A binder for this site on probable nuclear transport factor 2 faces a mixed chemical surface. Nonpolar side chains lie among acidic and basic ones, many on loops, so covering the hydrophobic patches also means finding partners for polar groups that would otherwise bond to water. All structures and binding outcomes here are computational estimates, and none has been measured.

Target sequence: MSFNPDYESVAKAFIQHYYSKFDVGDGMSRAQGLSDLYDPENSYMTFEGQQAKGRDGILQKFTTLGFTKIQRAITVIDSQPLYDGSIQVMVLGQLKTDEDPINPFSQVFILRPNNQGSYFIGNEIFRLDLHNN

Starting design, a helical minibinder of 89 residues: SMTQEEVVAEIKARLLRVKDLIHAIQDNLDLYDELKDEVEDLMEEAKELIPQLDPPKAAHQDKVLAYYQSQYRRAKARAAEHAAAKAAQ

A model of the two together, with the target as the first chain:
Amino acid sequence: MSFNPDYESVAKAFIQHYYSKFDVGDGMSRAQGLSDLYDPENSYMTFEGQQAKGRDGILQKFTTLGFTKIQRAITVIDSQPLYDGSIQVMVLGQLKTDEDPINPFSQVFILRPNNQGSYFIGNEIFRLDLHNN
Amino acid sequence: SMTQEEVVAEIKARLLRVKDLIHAIQDNLDLYDELKDEVEDLMEEAKELIPQLDPPKAAHQDKVLAYYQSQYRRAKARAAEHAAAKAAQ
């Protein structure tokens, strides 16, 4: 295992792809567009403190969110290579869903290499920054 | 009287409970009728506390409350659609 020297470009491309699928359409289209980024058994998500495991559980969570209009402004994408070839990614930004107020968010991913030269999401955490003031 | 930090903590406790209740409704729309009164009471209690805060803190808490009010309206609309679909079966 070795560090991926291209981790920054991979992280940026991943984030562009992820939000291009997440931010369009409704929960069903979002789930369909992101399905192949999650492993059937080895993906784990914590969303606003609620945990989901495996592709099916994670996609079910997306269908329950109910947003149909998402506007996102990314402030920062930070990334680090991990020893096993995985990539840690952190995103900070602003988020507006449907007619809700704009709120800051943070999101973290661990991208794990698959055996086919691509990545899947091993771990994901999402949080709206509502309660720190 | 409460300090600014104490008022924020009282608002936060109520809105975090609101978040949990809204998530429960989103996960099971049949719970809406059971949980709606508690959600609405907690949001009103939080709203009544906000004027005790200095203007920058009050503005922030108004924004947070508005977010949960919007999430609740969405959950309420989904619960109404769910109930209508069940009645049509």

## Round 1: Y68F

Binder Tyr68, in helix 3, lies against target Leu130 and His131 and hydrogen-bonds to the histidine. By the model, Y68F is less likely to bind than the starting design, which remains the current lead. No reliable pose emerges, but phenylalanine lacks only the hydroxyl, suggesting that the hydrogen bond matters.

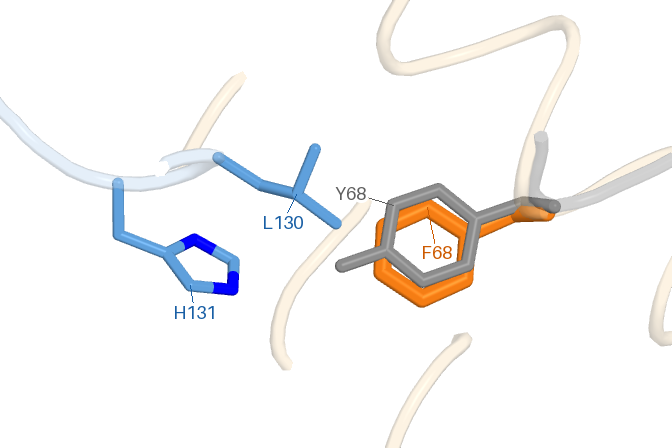
Y68F beside target Leu130 and His131, with the old side chain gray, the new one orange and target residues blue. Each close-up shows one of several predicted models, with close polar atoms joined by dashes; a bond that most other predictions lack is treated as absent in the text.

## Round 2: L16R/Y68F/R74H

Y68F is joined by substitutions at binder Leu16, which touches target His131, and binder Arg74, which contacts target Gly66 and Phe67 and forms salt bridges with Asp98 and Asp100. The model finds binding less likely and gives no dependable placement. A short, mostly neutral histidine probably pairs poorly with the aspartates, though Y68F alone is already unfavorable.

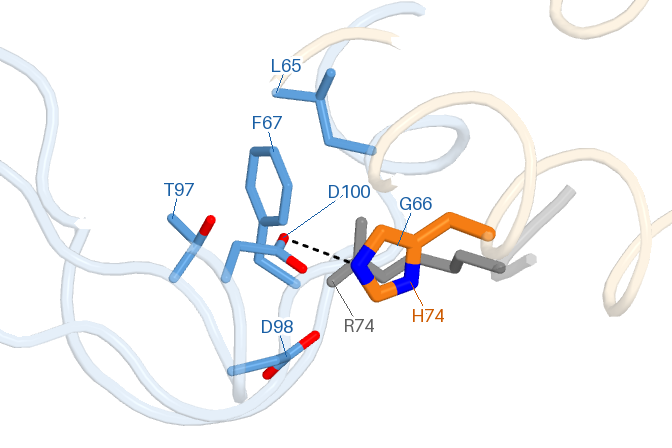
R74H with target Gly66, Phe67, Asp98 and Asp100.

## Round 3: K47E/K63R/S70G

Binder Lys47, in helix 2, has no persistent target contact. In helix 3, Lys63 rests on target Pro101 and bonds to the Ile102 backbone, while binder Ser70 hydrogen-bonds to target Asp100. The variant is far more likely to bind, by the model, and becomes the current lead. Its Glu47 remains unengaged, Arg63 keeps only the proline contact, and Gly70 merely grazes the aspartate. These contacts do not explain the gain.

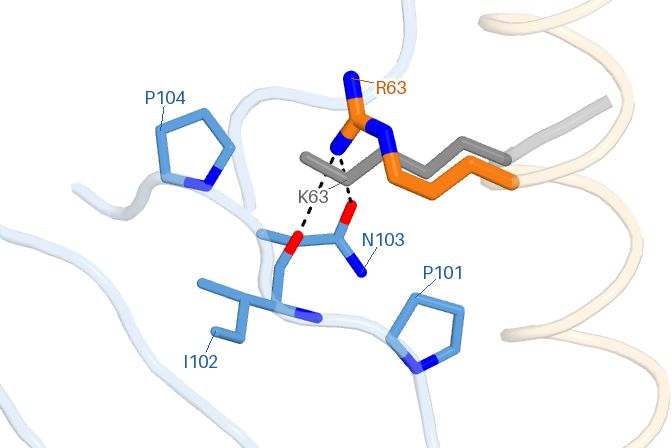
K63R with target Pro101, Ile102 and Asn103.

## Round 4: R63K

Binder Arg63, lying against target Pro101, reverts to lysine. Predicted binding is about as likely as before, so arginine stays. Lysine keeps the packing and regains the bond to the target's Ile102 backbone. The preceding gain therefore probably comes from K47E, S70G or both.

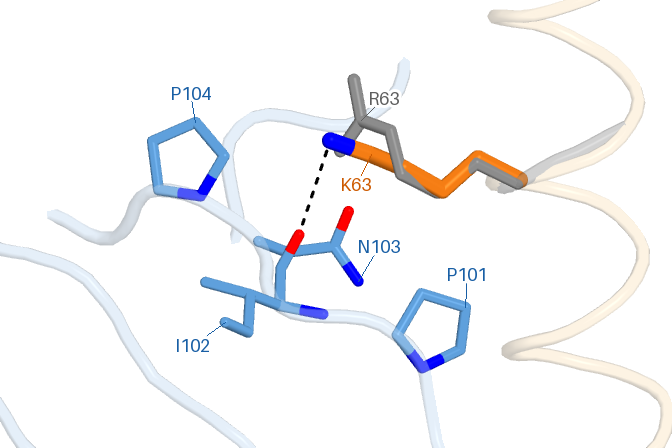
R63K near target Pro101 and Ile102.

## Round 5: R63V

Valine replaces the same binder arginine beside target Pro101. The model rates this variant less likely to bind than the current lead. Valine still touches the proline, so that contact seems insufficient. Lost reach, lost charge or valine's weaker helix preference could be responsible.

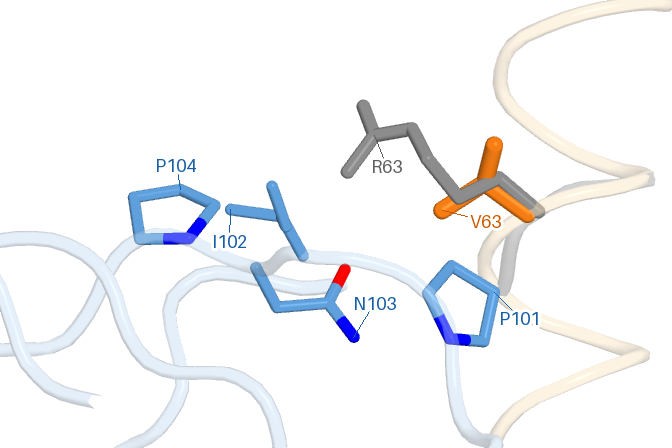
R63V near target Pro101 and Asn103.

## Round 6: K19R

Binder Lys19, in helix 1, meets target Glu48 through packing, a salt bridge and a backbone hydrogen bond, close to the target's like-charged Arg127. K19R leaves the modelled likelihood of binding essentially unchanged and is not kept. Arginine retains only the backbone bond and the nearby positive charge, suggesting that the salt bridge is dispensable.

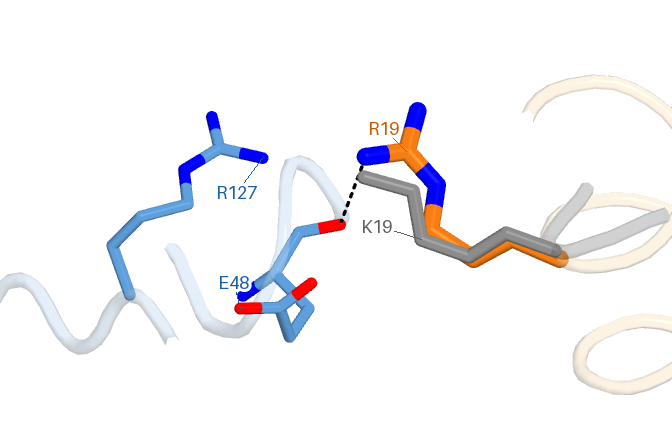
K19R with target Glu48 and Arg127.

## Round 7: D27R/Y67F/R73E

Binder Asp27 brushes target Gln50, Lys61 and Thr64. Binder Tyr67 sits against target Asp100, Leu128 and Leu130, and binder Arg73 just reaches that aspartate. Together the substitutions make binding less likely, by the model. The new arginine bonds to target Gln50, phenylalanine preserves the packing, and glutamate finds no lasting partner. Binder Arg74 and Arg78 lose their packing against target Gly66 and Thr64, respectively, which may contribute, but no single substitution can be blamed.

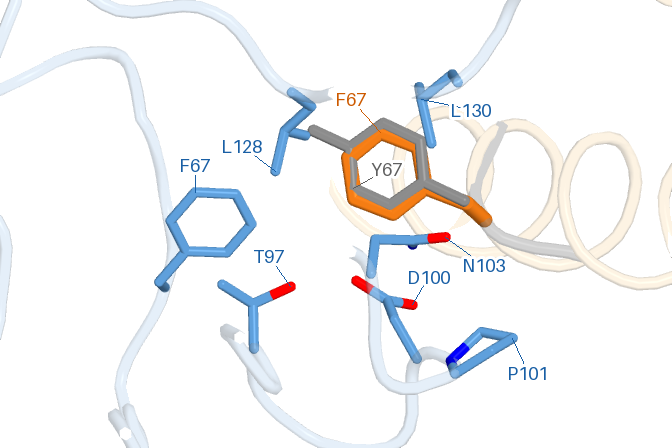
Y67F with target Asp100, Leu128 and Leu130.

## Round 8: L16Y/K19H/R63Q

Binder Leu16, Lys19 and Arg63 contact target His131, Glu48 and Pro101, respectively. The variant is predicted to be less likely to bind than the current lead. All keep those partners, and hydrogen bonds appear from binder Gln63 to target Asn103 and the Ile102 backbone, and from binder His23 to target Lys61. However, the Glu48 salt bridge disappears and binder Tyr68 loses its packing against target His131. Disturbed packing may outweigh the added bonds.

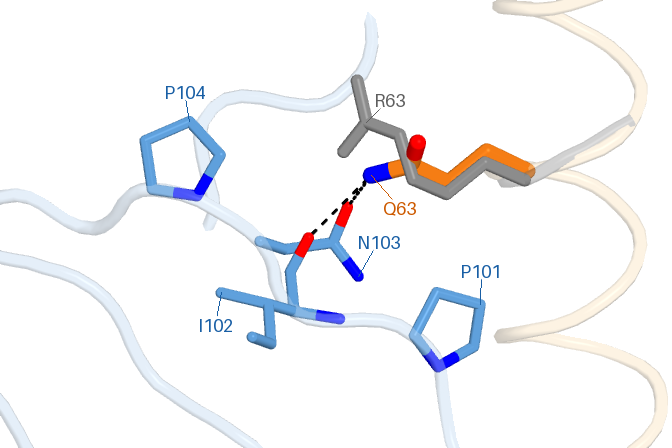
R63Q with target Pro101, Ile102 and Asn103.

## Round 9: K12R/L16R/Q26Y

In binder helix 1, Lys12 and Leu16 lean on target His131, while binder Gln26 skims target Lys61, Thr64 and Leu65. Binding becomes far less likely, by the model, and the pose is uncertain. L16R, shared with round 2, puts charge at a nonpolar contact and is a plausible cause, but it is not tested alone.

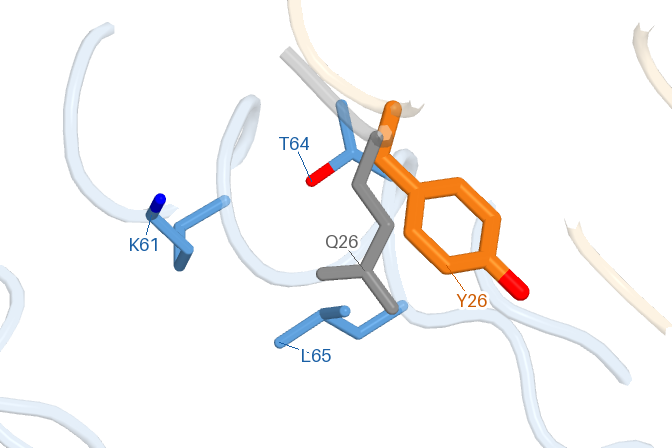
Q26Y with target Lys61, Thr64 and Leu65.

## Round 10: E81P

Binder Glu81, late in helix 3, makes no sustained contact with the target. With proline there, the design is more likely to bind, by the model, and becomes the current lead. Proline is equally unengaged, but binder Gln26 gains a hydrogen bond to target Lys61. The effect is presumably indirect, perhaps through a reshaped helix end or the removed charge.

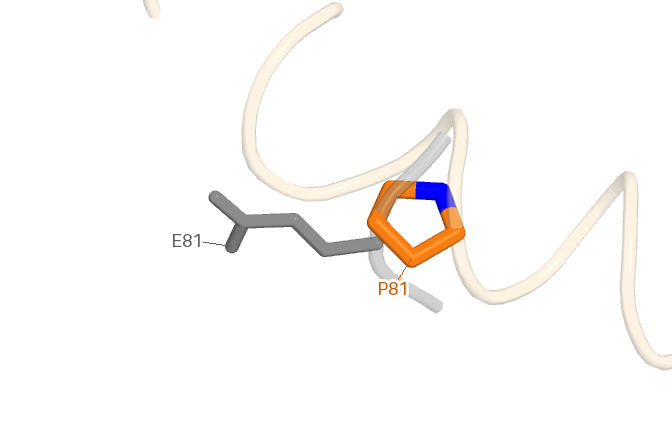
E81P, with no target residue near enough to draw.

## Round 11: K19R/R63V/Y67T

Binder Lys19 pairs with target Glu48, and binder Arg63 now bonds to target Asn103 besides touching Pro101. Binder Tyr67 covers target Asp100, Leu128 and Leu130. The model judges the combination far less likely to bind and cannot place it reliably. R63V, unfavorable alone, may account for part of the loss.

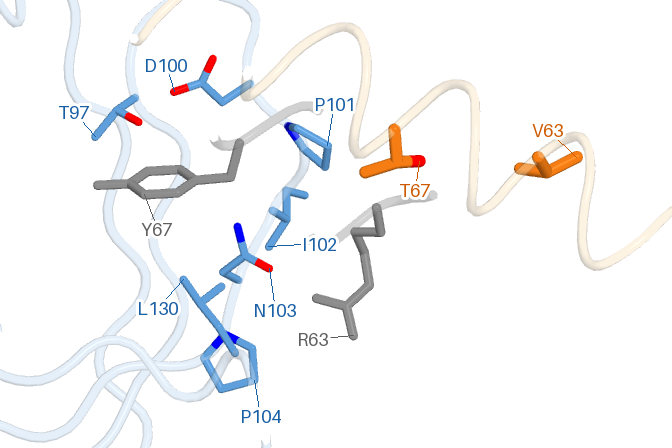
Y67T and R63V overlaid on the earlier pose, near target Asp100, Pro101 and Asn103.

## Round 12: K12Y/D27E/R74W

Binder Lys12 touches target His131, binder Asp27 now bonds to target Gln50, and binder Arg74 bridges target Asp98 and Asp100. This variant is far less likely to bind than the current lead, by the model. No trustworthy pose results. Tryptophan cannot form salt bridges, a likely cost that cannot be separated from the other substitutions.

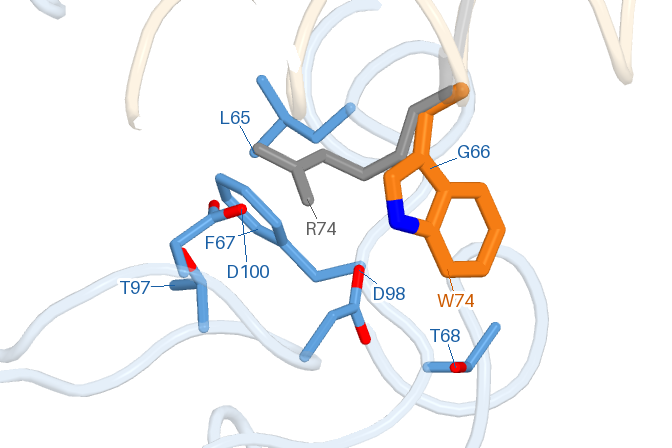
R74W overlaid on the earlier pose, near target Phe67, Asp98 and Asp100.

## Round 13: Y67T

Threonine alone replaces binder Tyr67, which lies across target Asp100, Leu128 and Leu130. The model finds binding more likely, making this the current lead. Threonine hydrogen-bonds to target Asn103. In helix 1, His23 gains packing against target Phe47 and a bond to target Lys61, which also forms a salt bridge with binder Asp27. Meanwhile, binder Lys19 loses its salt bridge and Gln26 its hydrogen bond. The smaller side chain may let the binder settle differently, and the loss in round 11 probably reflects the accompanying substitutions or their combination with this one.

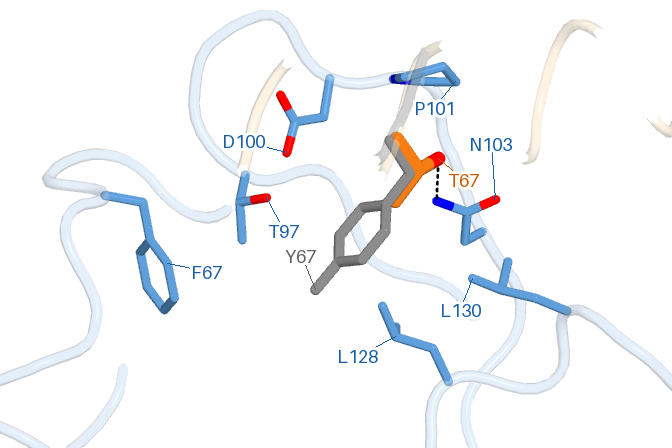
Y67T with target Asp100, Asn103, Leu128 and Leu130.

## Round 14: K19R

Binder Lys19 now touches target Glu48 and bonds to its backbone. With arginine, binding is about equally likely by the model, and lysine is retained. Arginine loses these contacts while staying near target Arg127, so they appear to contribute little.

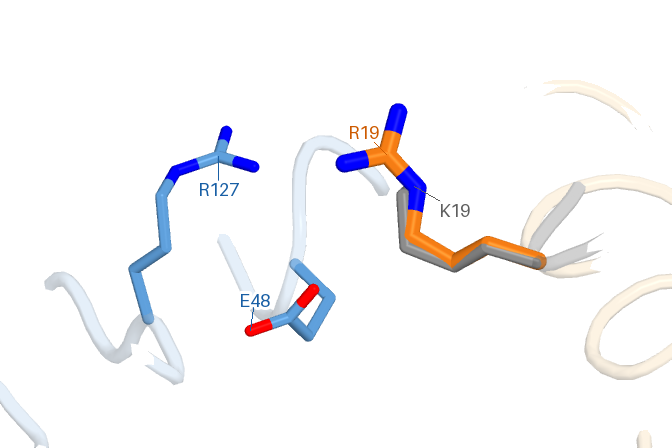
K19R beside target Glu48 and Arg127.

## Round 15: H23Q

Binder His23 nestles against target Phe47, Glu48 and Gln50 and bonds to Lys61. H23Q is predicted to be far less likely to bind than the current lead. The complex has no well-defined pose. Glutamine can also hydrogen-bond, so the shape and packing of the histidine ring are probably what it fails to replace.

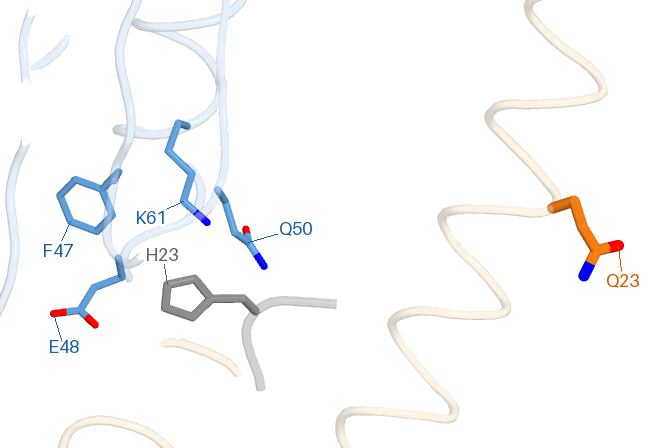
H23Q overlaid on the earlier pose, near target Phe47, Glu48, Gln50 and Lys61.

## Round 16: K19Y/V64T/R74K

Binder Lys19 contacts target Glu48, binder Val64 abuts target Leu130, and binder Arg74 engages target Gly66, Phe67, Asp98 and Asp100. By the model, binding is far less likely, with no secure placement. Threonine adds polarity at a hydrophobic contact, and lysine lacks arginine's broad guanidinium group. Either could contribute, as could the bulky tyrosine.

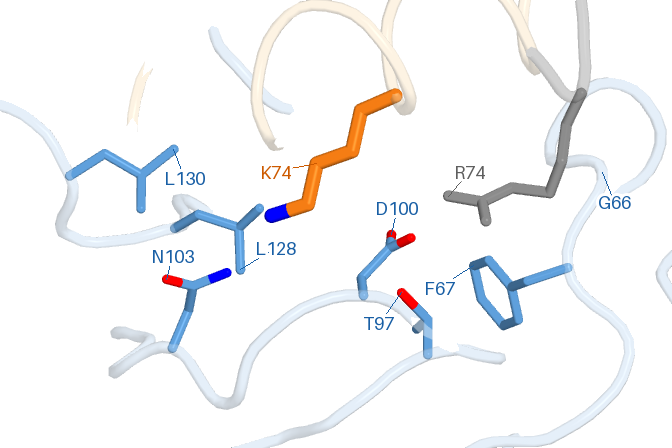
R74K overlaid on the earlier pose, near target Gly66, Phe67 and Asp100.

## Round 17: A66G

The methyl group of binder Ala66 meets target Pro101. Removing it leaves the design far less likely to bind, by the model, and the current lead stands. No convincing pose is found. Glycine probably sacrifices that packing and may loosen helix 3, which already carries Gly70.

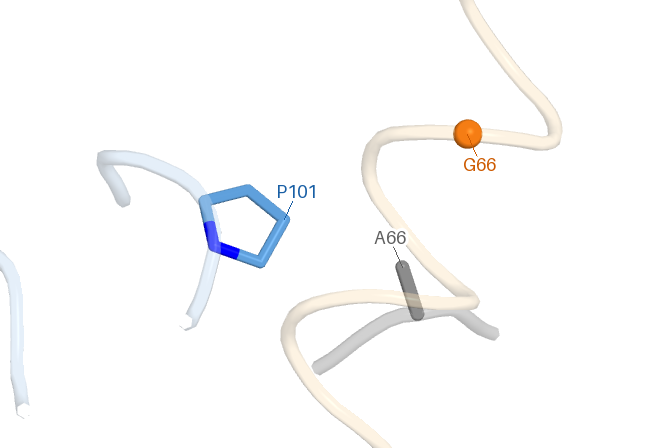
A66G overlaid on the earlier pose, beside target Pro101.

## The final design and the preferences of the site

The best design overall is that of round 13, carrying K47E/K63R/Y67T/S70G/E81P. By the model, it is far more likely to bind than the starting design.

Final sequence: SMTQEEVVAEIKARLLRVKDLIHAIQDNLDLYDELKDEVEDLMEEAEELIPQLDPPKAAHQDRVLATYQGQYRRAKARAAPHAAAKAAQ

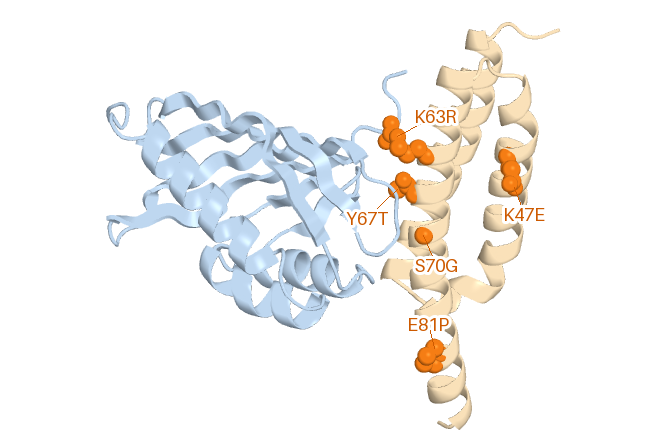
The final complex, with the target pale blue, the binder pale orange and side chains that differ from the start as orange spheres.

The predictions favor an interface built on binder helices 1 and 3. Single substitutions support histidine at 23 against target Phe47 and Lys61, alanine at 66 and a long basic residue at 63 beside target Pro101, threonine at 67 near target Asn103, and tyrosine at 68 bonding to target His131. Contacts and combined substitutions suggest, less firmly, arginine at 74 for the target's acidic loop, aspartate at 27 opposite target Lys61, and nonpolar residues at 16 and 64 against target His131 and Leu130.

Binder position 19 accepts lysine or arginine, and proline at 81 is favored without any steady target contact. The changes to avoid, by the model, are valine at 63 and loss of the ring at 23, the methyl at 66 or the hydroxyl at 68.